# Designing a nanobody against a Ruoffia Aha1-like protein

The target is the Activator of Hsp90 ATPase homologue 1/2-like C-terminal domain-containing protein from Ruoffia.

Target sequence: MDSHKDEHAHEHGHDHNHDHHHHSELDHLTHNHGIDIVLQGELNANIERVWEVLTSNEYVKQWFPELEFESLKAGGNLMFNSGDMHIDMMIYDVEVPSHLSFEWGEGNIVTFDLVSNDDLTTQLNYTQWIHHIDEEHSPKDVTGWLICMQKISAIIDNKPIPDTMELYNEYYDEVEQLIKKQTSAEFE

Starting nanobody, numbered sequentially along the chain: QVQLQESGGGLVQAGGSLRLSCAASGSIRNFIYIGWYRQAPGKEREQVAGINYHGKTNYADSVKGRFTISRDNDTVYLQMNSLKPEDTAVYYCAAFSLISPLPEYLPGYWGQGTQVTVSS

Every structure and binding change here is a computational prediction, not an experimental observation.

## CDR3 and the target's strands

What does L106M do to the starting sequence? The binder's Leu106 only grazes target Phe80 and Met85. Predicted affinity holds steady, and the parent sequence stays. Met106 finds no lasting partner, suggesting the position contributes little here.

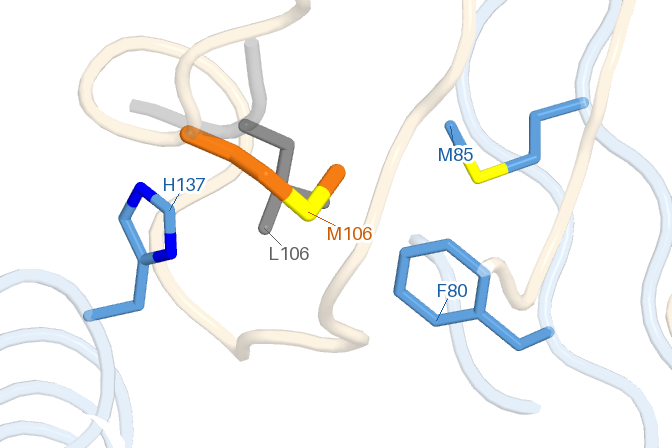
L106M near target Phe80, Met85 and His137, with the old side chain gray, the new one orange and target residues blue. Only one of the repeated predictions is pictured each time, with dashes for its possible hydrogen bonds; the description keeps to bonds found in a majority of the models.

How does Y33W+N52I+L98D+P103D fare? Binder Tyr33 lies on the target strand from Met85 to Ile87, Asn52 brushes the same strand, Leu98 meets target His137, and Pro103 meets target Glu66. The variant ranks far worse and has no reliable pose. An aspartate beside Glu66 could be repelled, but any of these mutations might be responsible.

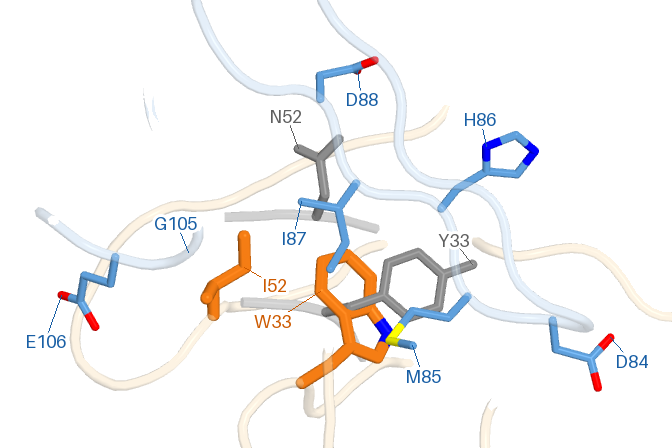
Y33W and N52I beside target Asp84 through Asp88.

What about N30L+Y33L+Y105T? Besides Tyr33's strand contacts, binder Asn30 skims target Glu106, and Tyr105 rests on target Met165 and Tyr168. The combination is predicted to be harmless, though no improvement. Leu30 settles against Glu106, Leu33 keeps Met85 and Ile87, and Thr105 loses touch with the target. Neither tyrosine appears essential in this setting.

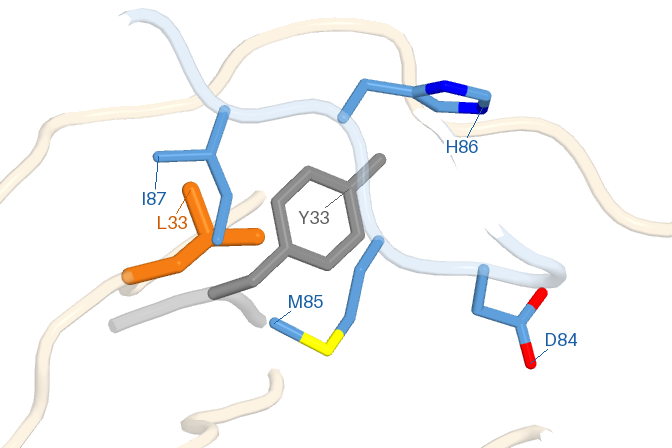
Y33L beside target Met85, His86 and Ile87.

What happens with I32T+S100N+P101H+E104Q? Binder Ile32 touches target Met85 and Ile87, while Ser100 and Glu104 make little contact. Pro101 nestles among target Phe64, Trp104, Asp141, Gly144, Trp145 and Cys148. Predicted affinity falls sharply. His101 keeps Phe64 and Cys148 but shifts toward target Lys151, and Asn100 takes over part of the proline's site. This largely nonpolar pocket may suit a compact ring better, although the mutations cannot be separated.

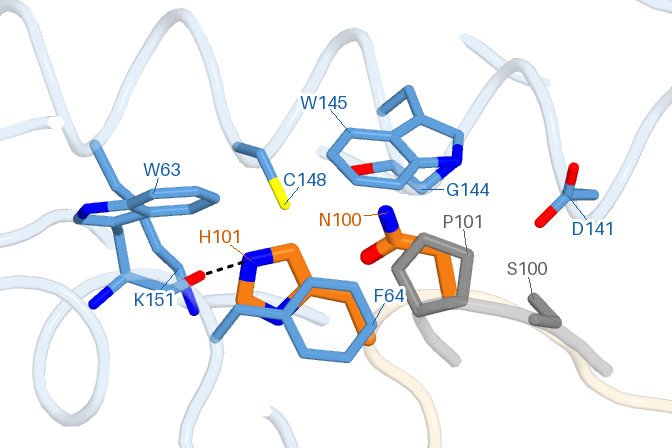
P101H and S100N among target Phe64, Asp141, Gly144, Trp145, Cys148 and Lys151.

## The CDR1 and CDR2 side

How does Y33V+K56S+S100D compare? Binder Tyr33 covers the strand, Lys56 forms a salt bridge with target Asp88, and Ser100 lightly touches the pocket's edge. The ranking hardly moves, so the parent sequence stands. Val33 barely reaches the strand and the salt bridge disappears, but Asp100 hydrogen-bonds to target His137. Gains and losses may cancel.

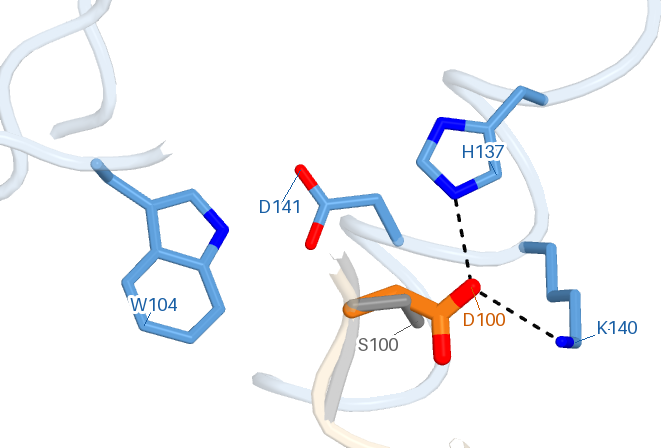
S100D near target His137, Lys140 and Asp141.

What does R29S+Y53F+F96Y change? Binder Arg29 has no steady partner, and Phe96 sits on target Asp84 and Met85. Tyr53 lies against target Ile87, Glu103 and Gly105, hydrogen-bonding to Glu103 and the Gly105 backbone. This variant outperforms in silico and becomes the parent sequence. Phe53 keeps the packing without the hydrogen bonds, Tyr96 stays on Met85, and Ser29 just reaches target Glu106. The ring at 53 seems to matter more than its hydroxyl, but no single mutation can take the credit.

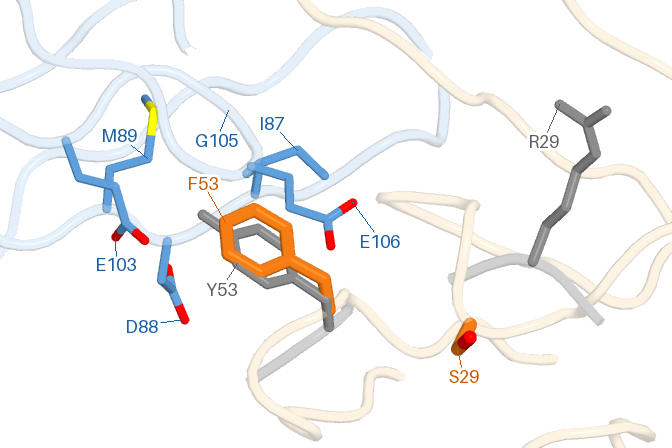
Y53F and R29S near target Ile87, Glu103, Gly105 and Glu106.

Where does S29T+Y33M+Y96D lead? Binder Ser29 grazes target Glu106, Tyr33 spans target Asp84 to Ile87 with a hydrogen bond to the Asp84 backbone, and Tyr96 covers target Met85. The variant is predicted to be very harmful, and no dependable pose emerges. Since earlier variants tolerated smaller residues at 33, suspicion falls on Asp96, which would put a charge against nonpolar Met85 and near acidic Asp84.

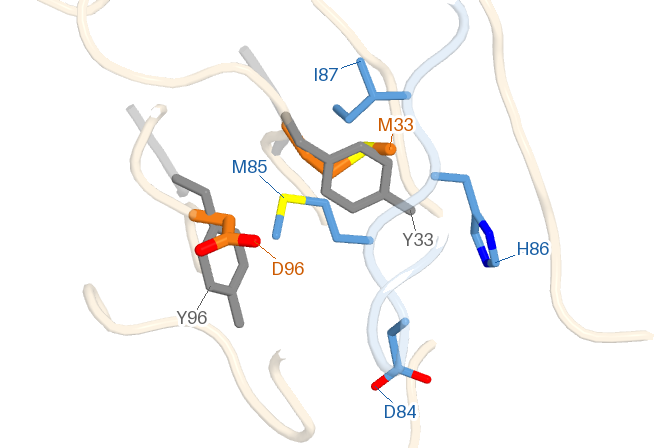
Y33M and Y96D, overlaid on the parent's pose, beside target Asp84 through Ile87.

## Across the three loops

What comes of Y33R+F53Y+I99F+L102Y? Binder Tyr33 and Phe53 both contact target Ile87. Ile99 fits against target Phe80, Ile87, Met89 and Trp104, while Leu102 rests on target Gly144, Ile147 and Tyr168. It ranks much worse, and the nanobody docks differently. Phe99 moves to the helices near Gly144, Tyr102 moves to Ile87, and Arg33 has no steady partner. The larger CDR3 rings may not fit the original sites.

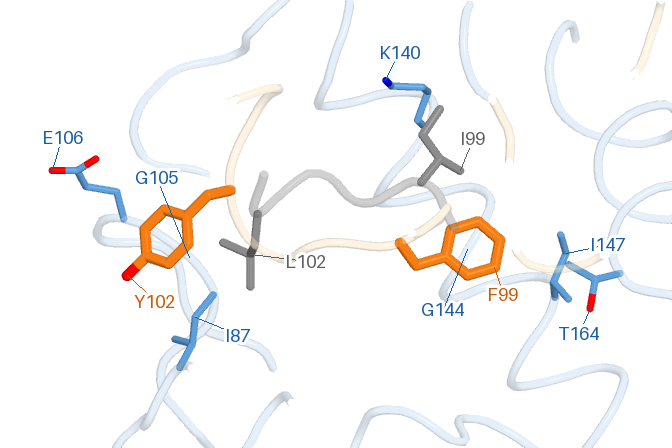
I99F and L102Y, with the parent overlaid on the variant's pose, near target Ile87, Gly105, Glu106, Gly144, Ile147 and Thr164.

And N30R+I32N+N52L+I99M? Binder Asn30 skims target Glu106, Ile32 and Asn52 touch target Ile87, and Asn52 also hydrogen-bonds to the target's His86 backbone. Ile99 occupies its hydrophobic patch. Predicted affinity drops steeply, leaving no trustworthy pose. Losing branched nonpolar side chains at both 32 and 99 is one possible cause.

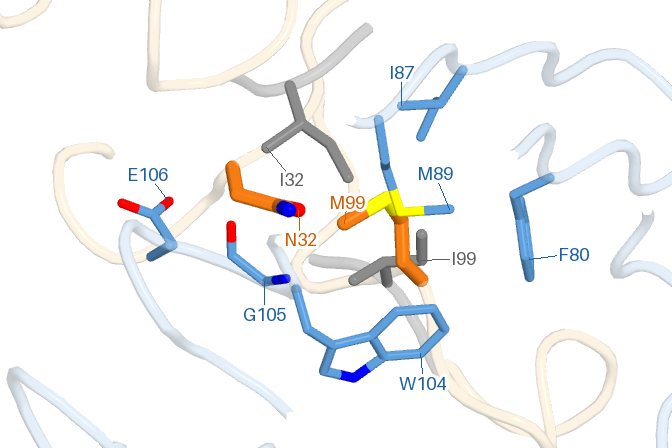
I99M and I32N near target Phe80, Ile87, Met89 and Trp104.

How does H54K+S100D+P103Y rank? Binder His54 hydrogen-bonds to target Glu103, Ser100 borders the pocket, and Pro103 touches target Glu66. The variant underperforms badly in silico. Lys54 gains a salt bridge with Glu103, but Tyr103 swings toward target Phe80, Ser82 and Met85, and binder Glu104 ends up near like-charged Glu66. Binder Tyr33 also loses target His86 and Ile87. Asp100 was tolerated earlier, so a loop reshaped by losing proline is a likelier explanation.

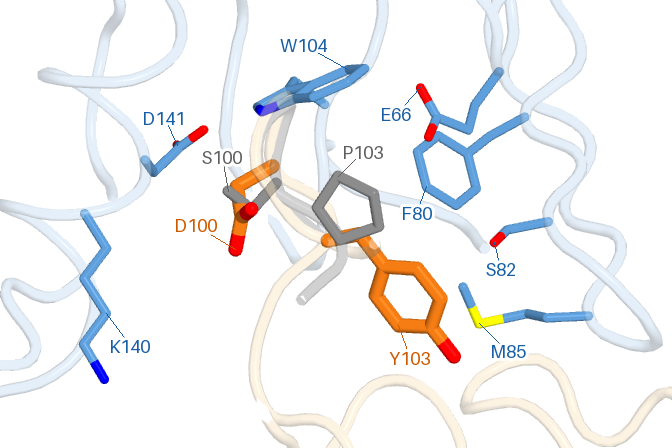
S100D and P103Y near target Glu66, Phe80, Ser82, Met85 and Asp141.

What is the effect of S29T+I32V+Y33R+F53H? Binder Ser29 sits at the margin, while Ile32, Tyr33 and Phe53 all converge on target Ile87. The ranking is far worse. Val32 and Arg33 still reach Ile87, but His53 trades its packing for a hydrogen bond to target Glu103. More polar side chains may be a poor cover for this greasy patch.

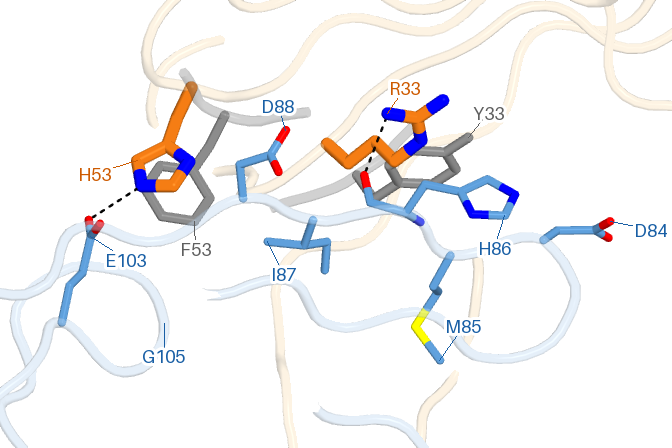
Y33R and F53H beside target Met85, His86, Ile87, Glu103 and Gly105.

## CDR3's flanks and the CDR2 edge

What does E104K do alone? Binder Glu104 makes only glancing contact with target Thr164. The charge reversal is predicted to be severely harmful, and the model finds no convincing pose. So slight a contact does not explain the result, though the target's overall acidity clearly does not guarantee a welcome for lysine.

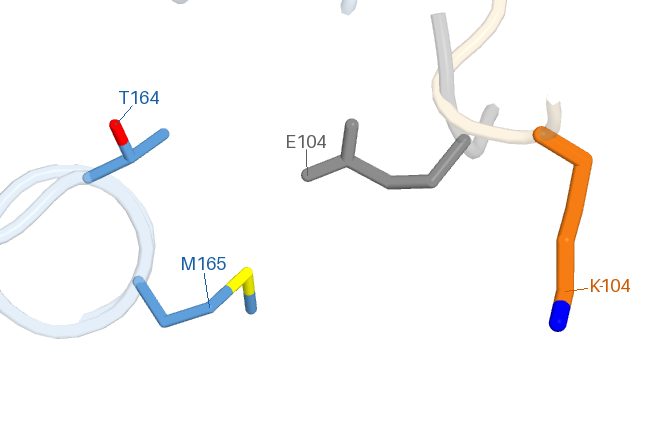
E104K, overlaid on the parent's pose, near target Thr164 and Met165.

What about L98G? Binder Leu98 leans on target His137. Predicted affinity rises, and this variant is the new parent sequence. Gly98 hardly meets His137, but binder Ser100 now sits against target Asp141 and hydrogen-bonds to the Lys140 backbone, while Leu102 reaches target Thr143. Removing the side chain may give the loop room or flexibility to settle against the helix.

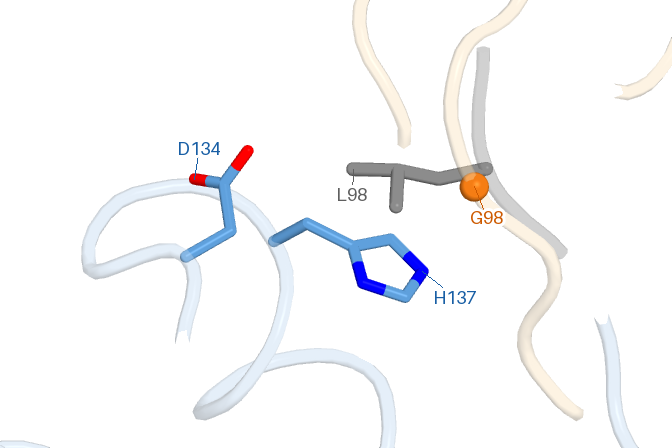
L98G near target Asp134 and His137.

How does N52S+K56R+L106A+G108D perform? Binder Asn52 touches target Ile87 and hydrogen-bonds to Asp88 and the His86 backbone. Lys56 pairs with target Asp88, Leu106 lies on target His137 and Lys140, and Gly108 has no steady partner. The set is predicted to be helpful and is carried forward. Arg56 keeps the salt bridge and adds contact with His86, while Ser52 retains only Ile87. Ala106 and Asp108 make no lasting contact. Arginine's broad, flat tip may suit this strand edge, but its share of the gain is unknown.

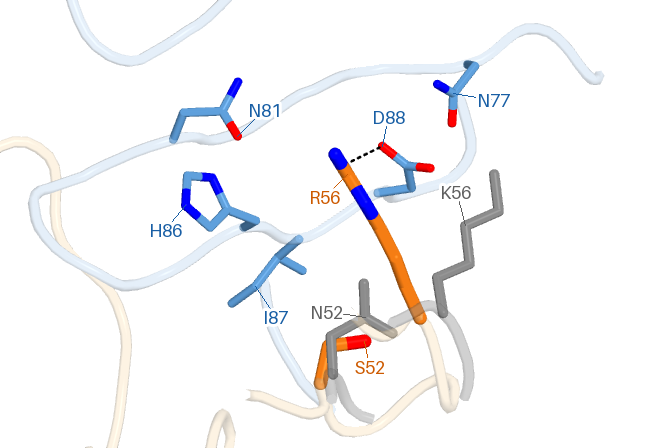
K56R and N52S beside target His86, Ile87 and Asp88.

## The hydrophobic patch and neighboring pocket

What follows from I32V+F53V+I99P+E104D? Binder Ile32 and Phe53 cover target Ile87, Gly105 and Glu106, with Phe53 also reaching Met89 and Glu103. Ile99 fills the patch around target Phe80 and Trp104, and Glu104 now lies on target Ser82 and Met85. The variant ranks worse. Val32 keeps its contacts and Pro99 keeps most, but Val53 and Asp104 barely reach the target. The shorter side chains probably leave surface uncovered.

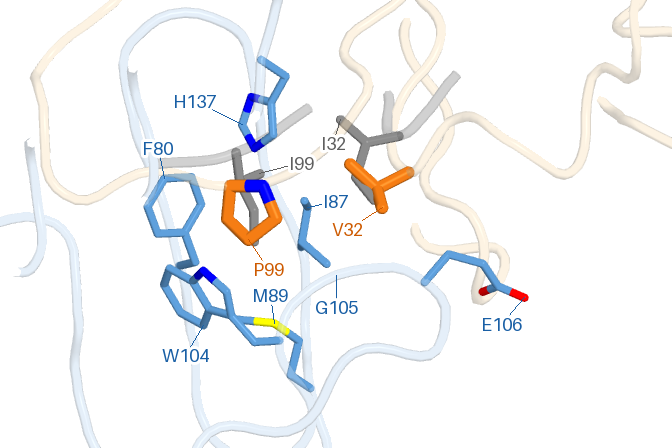
I99P and I32V near target Phe80, Ile87, Met89, Trp104, Gly105 and Glu106.

What does P101W do? Binder Pro101 sits in the pocket lined by target Phe64, Trp104, Trp145 and Cys148. The variant underperforms in silico. Trp101 touches only target Phe64 and Gly144, and binder Ser100 and Leu102 lose helix contacts. Tryptophan appears too bulky to enter, and it also gives up proline's backbone constraint.

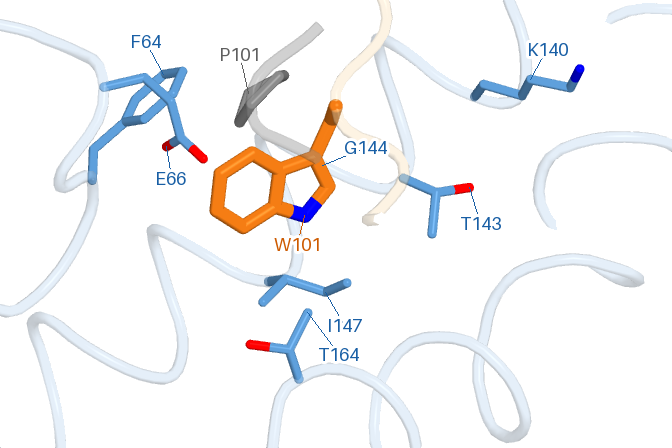
P101W near target Phe64, Glu66, Gly144 and Ile147.

How about S52R+I99V+P101S+L102R? Binder Ser52 touches target Ile87, Ile99 and Pro101 occupy their nonpolar sites, and Leu102 rests on target Lys140, Gly144 and Tyr168. Predicted affinity plunges, and the pose changes. Arg52 pairs with target Glu136, Ser101 hydrogen-bonds to target Asp141 and Trp145, and Arg102 moves to target Phe80, while Val99 leaves its patch. The new polar bonds apparently cannot replace the hydrophobic fit.

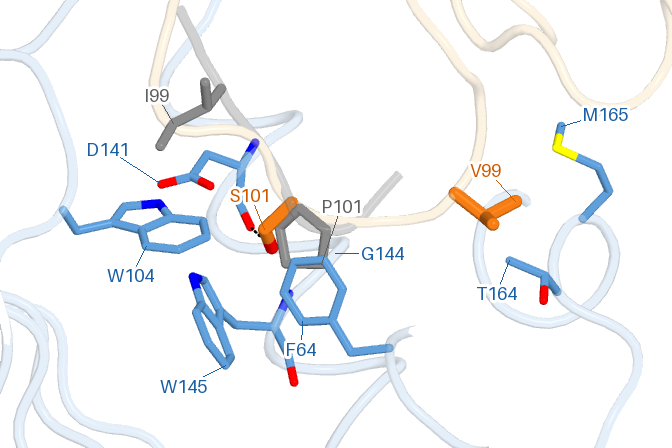
P101S and I99V near target Phe64, Asp141, Gly144, Trp145 and Thr164.

Does I32L make a difference? Binder Ile32 contacts target Ile87, Gly105 and Glu106. Predicted affinity is essentially unchanged, so the parent sequence remains. Leu32 keeps Gly105 and Glu106 but lets go of Ile87, suggesting some freedom of shape here.

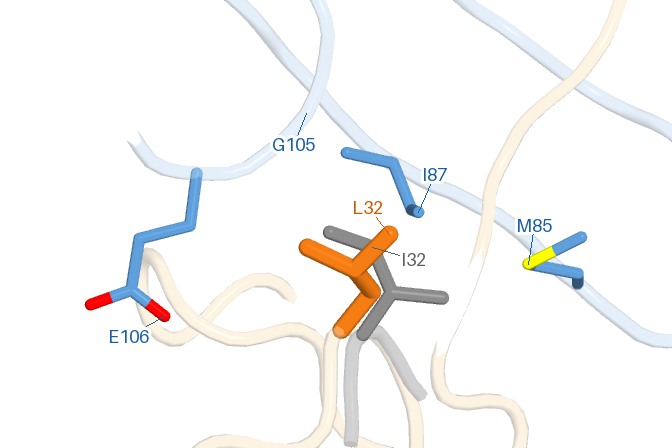
I32L near target Ile87, Gly105 and Glu106.

## What this target wants

The best design carries R29S+N52S+Y53F+K56R+F96Y+L98G+L106A+G108D. It ranks far above the start, and its interface is predicted with confidence.

Final sequence: QVQLQESGGGLVQAGGSLRLSCAASGSISNFIYIGWYRQAPGKEREQVAGISFHGRTNYADSVKGRFTISRDNDTVYLQMNSLKPEDTAVYYCAAYSGISPLPEYAPDYWGQGTQVTVSS

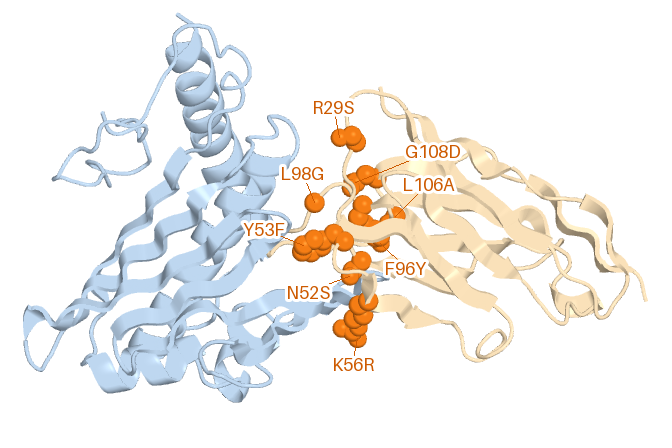
The final complex, with the target pale blue, the binder pale orange and side chains that differ from the start as orange spheres.

The predictions favor a compact, nonpolar CDR3 tip. Binder Pro101 fills the pocket at target Phe64, Trp104 and Trp145, Ile99 covers target Phe80, Met85 and Met89, and Leu102 lies against target Gly144 and Tyr168. Glycine is preferred to leucine at binder position 98.

Along the target's strands, they favor binder Phe53 over Ile87, an aromatic residue at 96 on Met85, and isoleucine or leucine at 32. Binder Tyr33 covers the strand, although smaller nonpolar residues were tolerated in early variants. At the edges, binder Arg56 pairs with target Asp88 and His54 hydrogen-bonds to target Glu103.

The clearest things to avoid in the binder are tryptophan at 101 and lysine at 104, each predicted to be harmful alone. Evidence from combined mutations also argues against arginine at 33, small or polar residues at 53, aspartate at 96, and replacing Ile99, Leu102 or Pro103. In these models, new hydrogen bonds and salt bridges seldom make up for lost nonpolar packing.